The target, a DUF1801 domain-containing protein from Maritalea: MSVVQTLILKIKAKTHLSDIIDQKIGEYQTAHRDVLCQLRALIHQVGANTAGCGQIVEALKWNQISFLTQKPKSGTTIRFDKNSSGTISLYVNCNTSLIERFRHHYPKDFTYIGTREVVLPADLSVVKTELAHMIAMALTYHQNKRNQI

The starting antibody Fv: VH: DVQLQESGPSLVKPSQTLSLTCSVTGDPVAYFEWSWIRKFPGNRLEYMGYVNFIGGAVYNPSLKSRISITRDTSKNQYYLDLNSVTTEDTATYYCANGALNYWGQGTLVTVSA VL: DIVLTQSPATLSVTPGNSVSLSCRASQSVGSNLHWYQQKSHESPRLLIKAADTLMSGIPSRFSGSGSGTDFTLSINSVETEDFGMYFCQQYSNGTLTFGGGTKLEIK

Modelled complex:
């Protein structure tokens, strides 16, 4: 299913979008499900409390749980999936400066792989403040002049 | 959900510093950005600025020489200091979250001799 | 900075009639325009975000429309609890500004 087709289905079946993401989370092992549920809740909480953040839209992109913004498209897509280390990773668009910005602010709190991946700990409580900030940066990535107000 | 409550003096003399506290319950101050807004007697609203995720602040350029917004994450509070006030600073002051969808009830501060 | 001009400054209406409040931006804000209501002795309340998205708990007689520079808040069949101040607000180009407000009062 293309990205465009996925977005169209989400708009037409908004109630079913939660069901699709719930079903996708259910495909993970129990420990991953708990982490994914916490991440989903945190994304919505951060978005609802961050100025300039558009409406959070849930989707599957490349069969990964994904979070987009619309009205406005204030940020870039955030994705979550299991990684080869047995935990969950946060992924961002590799054409952004986000991993560089995350590493600048939190050089020791996370492992960063390449230009798109943040390896998350199994227990999110130890990094929840840092993660909330990183999520806000991604969700408002296109709001460059925010820091001048 | 999130609840915000302003506190501080209701009367401040010209040339002094206006200092207000916003107490936040329901969410940790450290997780989000937090704003100050004021409403003048003519019903005009002015966005004053906010404290960001890392404790830095961003100010309305019209106030930047006089304003300080800070936070204390251990008390779950953030603060407004406005220096060198005049009678033109008489207003109702509100704290609010960064998205401006949760507001405190507001506190009237009168600047008068 | 982006200036938001609200008109009219005061709108007198008999309950039961419908009204429209205007907000014009000095440059495009896309859909990044929000509407607030403030009744006497209350805090502002977010009615509509992103031009047309009605907030949870806001009566369906409120609606918003527009994009770019011209925005409208509509109230179908005004009720007595609707009287008060209405503000538009934008967050675009890294700036946050409010309109001057429209006072909705009983005719």
């Amino acid at each position: 299913m293309s990205v465009v087709q996925t977005l169209i289905l989400k708009i037409k079946a908004k109630t079913h979008l939660s069901d699709i993401i719930d079903q996708k989370i259910g495909e993970y092992q129990t420990a991953h499900r708990d982490v994914l549920c916490q991440l989903r809740a945190l994304i919505h909480q951060v978005g609802a409390n961050t100025a300039g953040c558009g409406q959070i839209v849930e989707a599957l992109k490349w069969n990964q749980i994904s979070f987009l913004t619309q009205k406005p498209k204030s940020g870039t897509t955030i994705r979550f999936d299991k990684n080869s280390s047995g935990t969950i990773s946060l992924y961002v668009n590799c054409n952004t400066s986000l991993i560089e910005r995350f590493r600048h602010h939190y050089p020791k709190d996370f492992t960063y792989i390449g230009t798109r991946e943040v390896v998350l700990p199994a227990d999110l409580s130890v990094v929840k403040t840092e993660l909330a900030h990183m999520i806000a940066m991604a969700l408002t990535y296109h709001q460059n002049k925010r820091n001048q107000i | 959900d999130v609840q915000l409550q302003e506190s501080g003096p209701s009367l401040v003399k010209p040339s002094q510093t206006l200092s207000l506290t916003c107490s936040v319950t329901g969410d940790p101050v450290a997780y989000f950005e937090w704003s100050w807004i004021r409403k003048f007697p003519g019903n005009r609203l002015e966005y004053m600025g906010y404290v960001n995720f890392i404790g830095g602040a961003v100010y309305n350029p019209s106030l930047k020489s006089r304003i300080s917004i800070t936070r204390d994450t251990s008390k779950n509070q953030y603060y407004l200091d406005l220096n060198s006030v005049t009678t033109e600073d008489t207003a109702t002051y509100y704290c609010a979250n960064g998205a401006l969808n949760y507001w405190g009830q507001g506190t009237l501060v009168t600047v008068s001799a | 900075d982006i200036v938001l001009t609200q008109s009219p400054a005061t709108l007198s209406v008999t309950p039961g009639n419908s009204v429209s409040l205007s907000c014009r931006a000095s440059q495009s804000v896309g859909s990044n325009l929000h509407w607030y209501q403030q009744k006497s002795h209350e805090s502002p309340r977010l009615l509509i975000k992103a031009a047309d998205t009605l907030m949870s708990g806001i009566p369906s007689r409120f609606s918003g429309s527009g994009s770019g520079t011209d925005f409208t808040l509509s109230i179908n069949s005004v009720e007595t609890e609707d009287f008060g101040m209405y503000f538009c607000q934008q967050y675009s180009n890294g700036t946050l500004t409010f309109g001057g407000g429209t006072k909705l009062e009983i005719k």

The site is largely helical, taking in Q45 to N49, K128 to A136, and R146, with loops contributing T50 to G52, K71, P72 and I149. Antibody residues carry a VH or VL label and are numbered sequentially along each chain; unlabelled residues are the target's. All structures and changes in binding here are computed, not measured. Each round modifies the baseline, the best design so far.

Round 1 changes Y to N at position 31, N to L at 52 and I to L at 54, all in VH, and predicted binding is far looser than the baseline's. VH Y31 had rested against K128 and T129, while the other two contributed little contact. The variant cannot be placed reliably, so the cause is unclear.

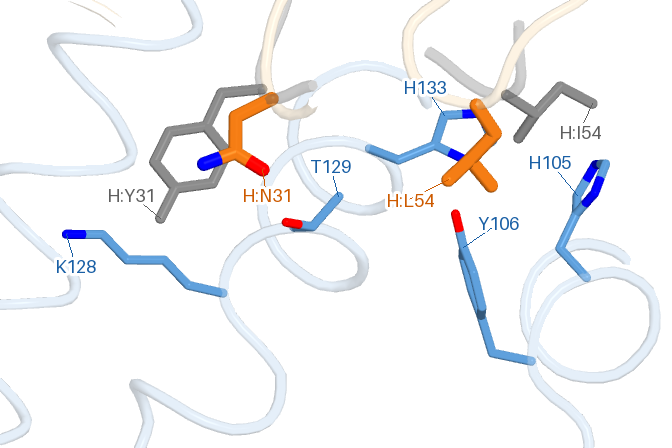
VH Y to N at 31 and I to L at 54 are overlaid on the earlier pose, with old side chains gray, new ones orange, and target H105, Y106, K128, T129 and H133 blue. The close-ups each come from a single predicted structure, whose polar contacts are dashed; a bond that most other predictions lack is treated as absent in the text.

With Y to M at VH position 59 and G to D at VH 98 in round 2, computed affinity declines steeply. VH Y59 had only skimmed Q148 and I149, and VH G98 had skimmed N49 and A51. No dependable pose emerges; a charged side chain may fit poorly where glycine had none.

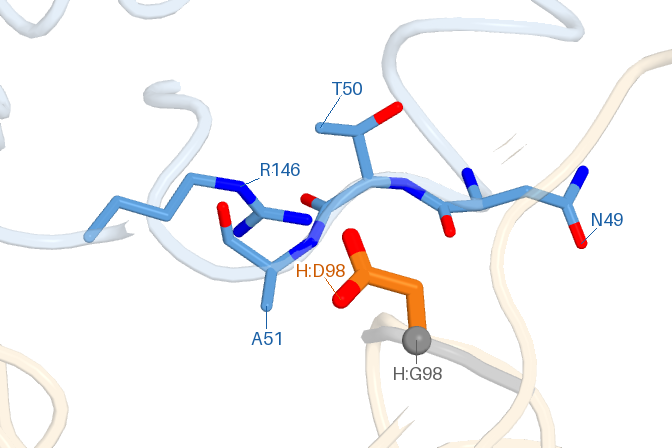
VH G to D at 98 is overlaid on the earlier pose, near N49, T50, A51 and R146.

Round 3, N to V at VH position 101 with D to E at VL 52, is a large predicted regression. Valine cannot keep the hydrogen bond to the A48 backbone, and the longer glutamate loses the salt bridge to K71, suggesting that reach matters as well as charge. VH Y47 and VH Y50 also leave I149.

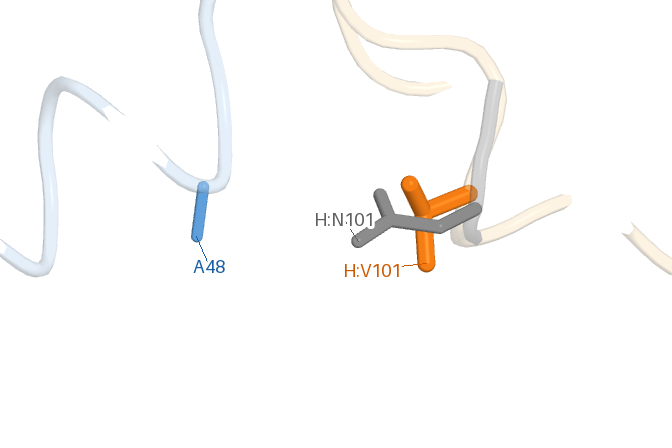
VH N to V at 101 is shown with A48.

Bearing I to L at VH position 54 and N to M at VH 101, the round 4 variant is predicted to bind more strongly. Leucine settles against H133, which isoleucine only grazed, perhaps because it branches farther from the backbone. Methionine gives up the A48 hydrogen bond, but VH N97 picks one up and VH D27 bonds to N49, while packing against I149 is lost. Both substitutions enter the baseline, with no way to divide the credit.

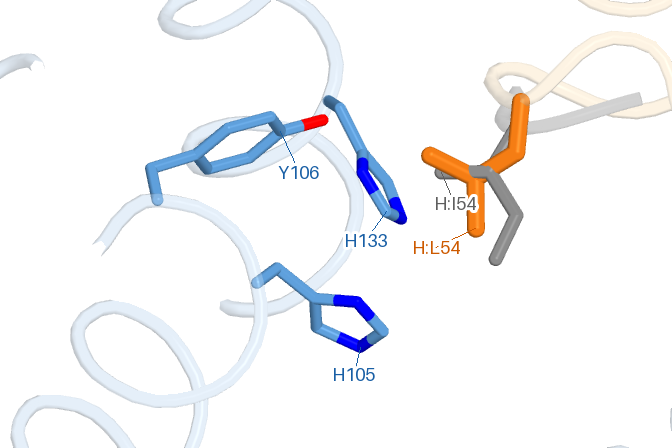
VH I to L at 54 is shown with H105, Y106 and H133.

Taken together in round 5, L to E at VH position 54 and G to P at VH 98 appear to strongly disfavor modelled binding. The pose becomes uncertain. Glutamate puts charge where leucine met H133, and proline restricts the CDR-H3 backbone; either could be responsible.

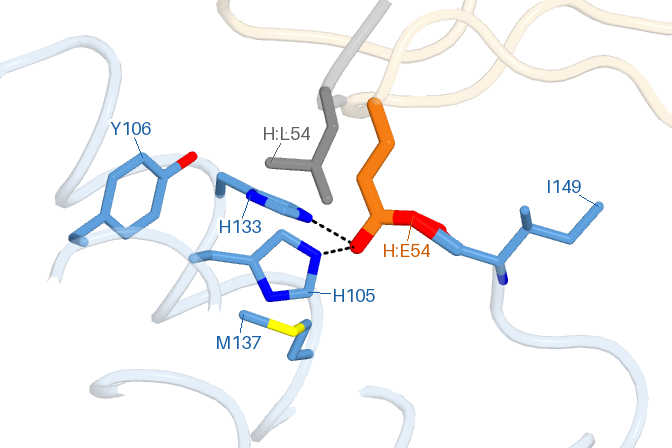
VH L to E at 54 is shown with H105, Y106, H133, M137 and I149.

Round 6 pairs G to A at VH position 98 with Y to W at VL 91, producing looser predicted binding. Alanine touches the target as lightly as glycine did. Tryptophan keeps A51 and adds a backbone hydrogen bond with K145, but loses G52, so the larger ring may suit this loop less well. Elsewhere, contacts are traded, including the loss of VH D27's bond to N49.

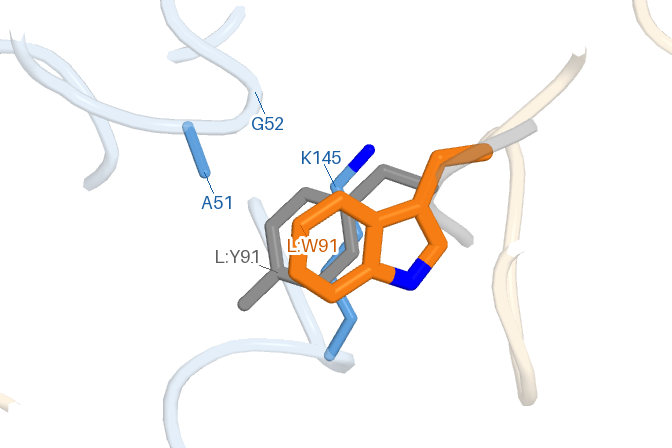
VL Y to W at 91 is shown with A51, G52 and K145.

In round 7, with Y to K at VH position 31 and N to K at VL 93, affinity in silico falls far below the baseline. The old residues lay near K128 and R146, respectively. Charge repulsion is plausible, though there is no trustworthy pose to confirm it.

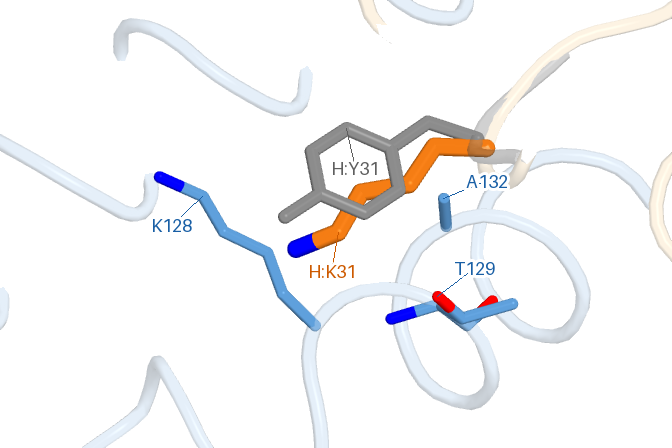
VH Y to K at 31 is overlaid on the earlier pose, near K128, T129 and A132.

Round 8, A to L at VH position 57 with Y to R at VL 91, is a severe computed step back. VH A57 only brushed Q148 and I149, whereas VL Y91 lay against A51 and G52. The complex is poorly defined, but arginine seems an unlikely replacement for a ring on that small, uncharged patch.

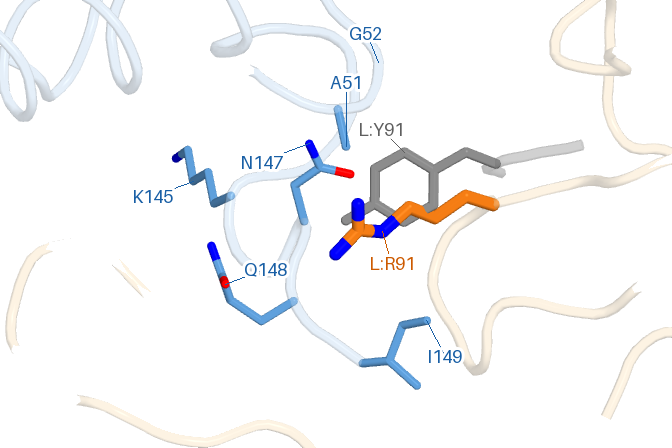
VL Y to R at 91 is shown with A51, G52, K145, N147, Q148 and I149.

Carrying Y to F at VH position 31 and G to L at VH 98, the round 9 variant is expected to bind much less strongly. Its placement is unresolved. Phenylalanine removes only a hydroxyl, so suspicion falls more on leucine crowding N49 and A51.

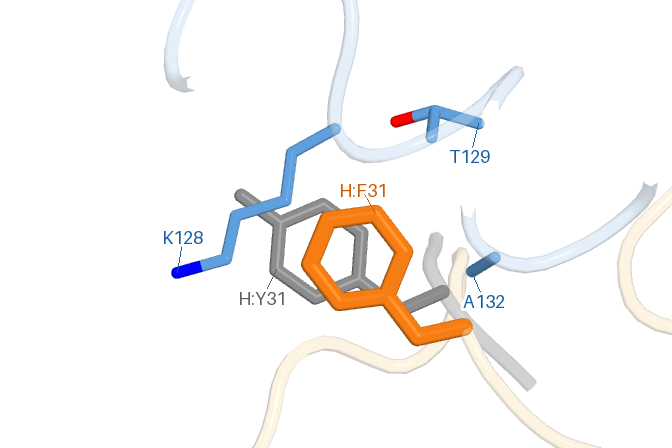
VH Y to F at 31 is overlaid on the earlier pose, near K128, T129 and A132.

Round 10 combines Y to N at position 31, F to P at 53 and G to S at 98, all in VH, which appears to greatly disfavor predicted binding. No reliable pose results. VH F53 had covered A132, H133 and A136, a helix face that proline probably cannot span.

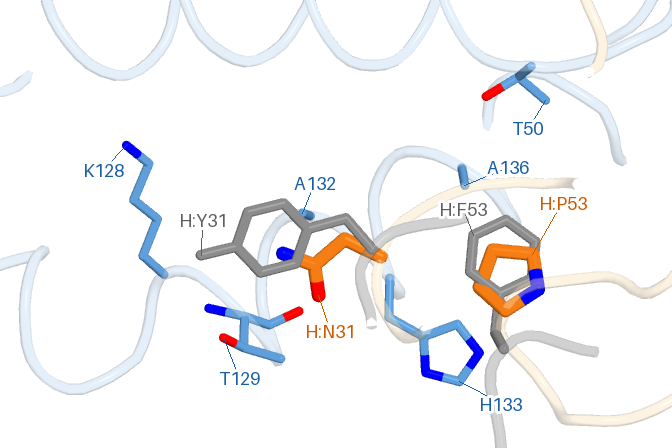
VH F to P at 53 and Y to N at 31 are shown with T50, K128, T129, A132, H133 and A136.

In round 11, F to S at VH position 32, G to L at VH 98 and T to W at VL 53 produce far looser computed binding. Serine removes the ring that covered Q45, V46 and N49, while tryptophan adds bulk near Q55 and K71. With the pose in doubt, these effects cannot be separated from the leucine's.

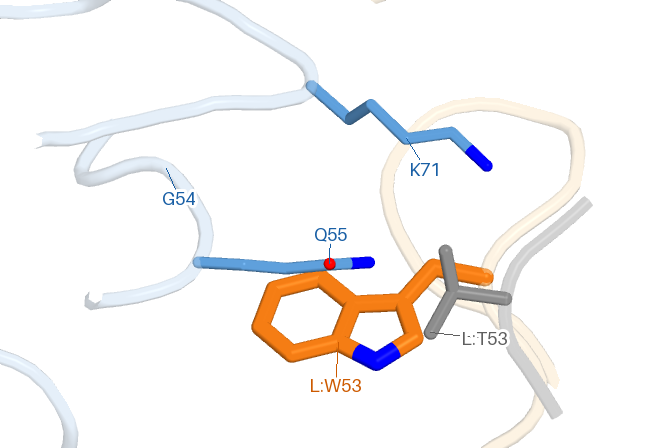
VL T to W at 53 is overlaid on the earlier pose, near G54, Q55 and K71.

With L to Y at VL position 96 in round 12, predicted affinity improves over the baseline. Leucine had no lasting contact, but tyrosine reaches A51, probably filling unused space with its longer, flat side chain. VH M101 now lies against A48 and VL A50 against K71, although VH D27 loses N49 and VH V58 loses Q148. This lone substitution earns the credit and is carried forward.

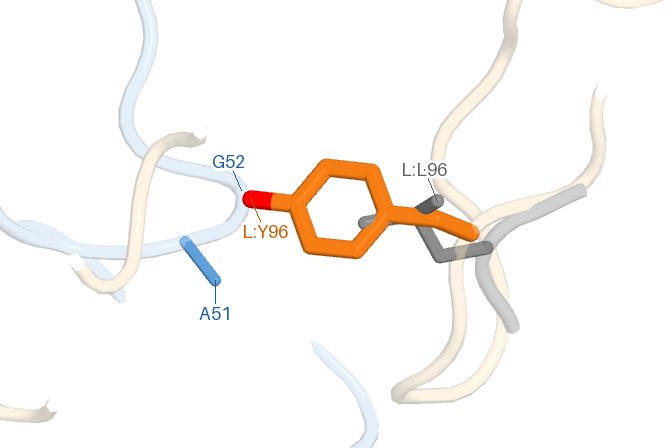
VL L to Y at 96 is shown with A51 and G52, the old binder overlaid on the new pose.

Round 13, P to S at VH position 28, Y to N at VH 31 and K to Q at VL 49, is a computed improvement. Asparagine stays against K128 and adds a hydrogen bond to T129, while VH D27 gains a salt bridge to K128. Serine makes no steady contact but may relax the loop, and glutamine just brushes Q55. All three join the baseline. The same asparagine appeared in rounds 1 and 10, so its value may depend on its companions.

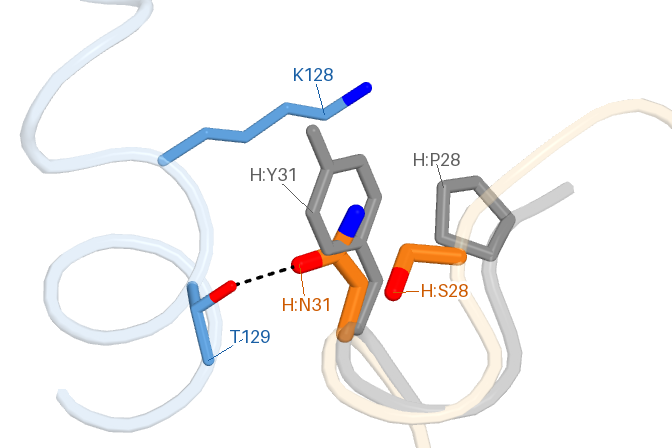
VH Y to N at 31 and P to S at 28 are shown with K128 and T129.

Bearing E to Y at VH position 33 and L to Y at VH 54, the round 14 variant is predicted to bind far less strongly. It cannot be positioned with confidence. Tyrosine cannot reproduce VH E33's salt bridge to R146, and may be too bulky beside H133.

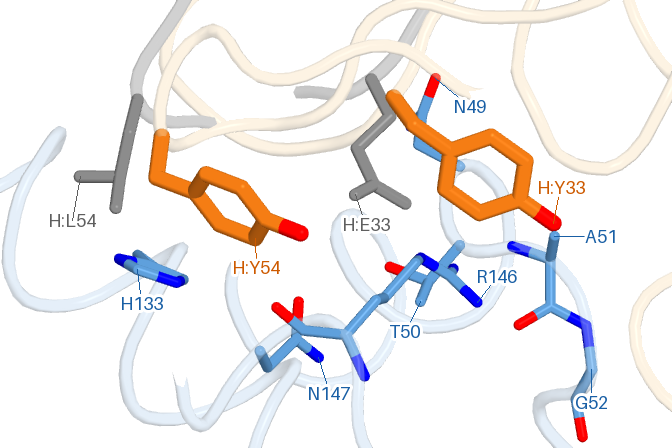
VH L to Y at 54 and E to Y at 33 are overlaid on the earlier pose, near N49 to G52, H133, R146 and N147.

Together in round 15, Y to T at VH position 50 and N to L at VH 52 appear roughly neutral for modelled binding, and the baseline stands. Neither new residue holds a contact. Both VH Y50's hold on R146 and VL Y91's hydrogen bond to it vanish, while VH L54 gains H105. The contacts do not clearly explain why so little changes.

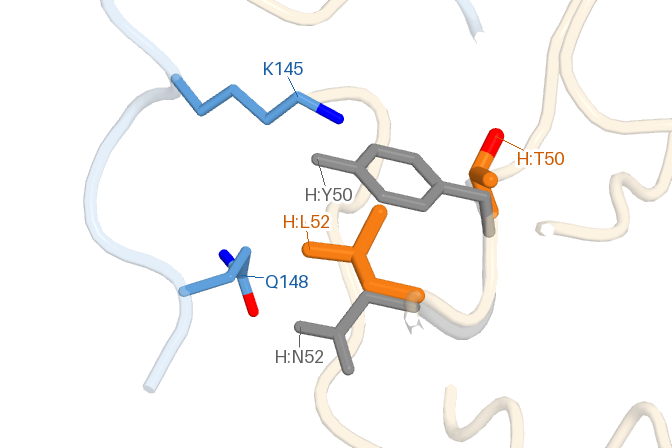
VH Y to T at 50 and N to L at 52 are shown with K145 and Q148, the old binder overlaid on the new pose.

The best design is that of round 13, with a confidently modelled interface and far stronger predicted binding than the start: VH: DVQLQESGPSLVKPSQTLSLTCSVTGDSVANFEWSWIRKFPGNRLEYMGYVNFLGGAVYNPSLKSRISITRDTSKNQYYLDLNSVTTEDTATYYCANGALMYWGQGTLVTVSA VL: DIVLTQSPATLSVTPGNSVSLSCRASQSVGSNLHWYQQKSHESPRLLIQAADTLMSGIPSRFSGSGSGTDFTLSINSVETEDFGMYFCQQYSNGTYTFGGGTKLEIK

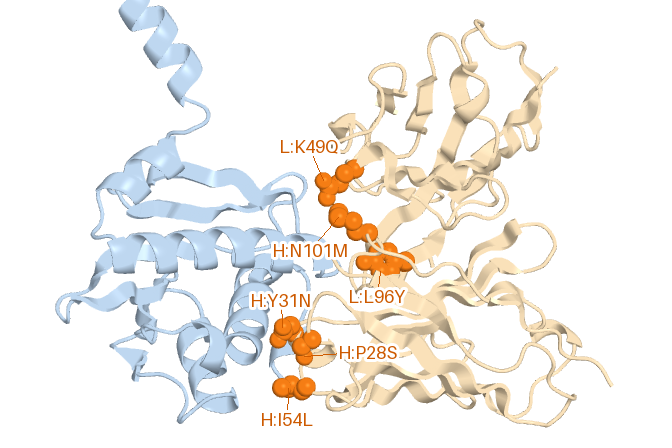
The final complex has the target in pale blue, the binder in pale orange, and side chains that differ from the start as orange spheres.

The predictions favor aromatic cover for the target's small nonpolar residues: VH F32 at V46, VH F53 at A132 and A136, and VL Y91 and VL Y96 at A51. Only VL Y96 was tested alone. Flexible nonpolar side chains, VH L54 and VH M101, sit against H133 and A48. Acids answer the positive charges, with VH D27 at K128, VH E33 at R146 and VL D52 at K71. Hydrogen bonds tie VH N31 to T129, and VH N97 and the VH A99 backbone to N49.

The predictions also favor keeping glycine at VH 98, since every variant replacing it fared worse, though always with other substitutions. With the same caution, they argue against adding positive charge near K128 or R146, disturbing the salt bridges, removing the rings at VH 32 and VH 53, or putting charge or extra bulk at VH 54 and VL 91.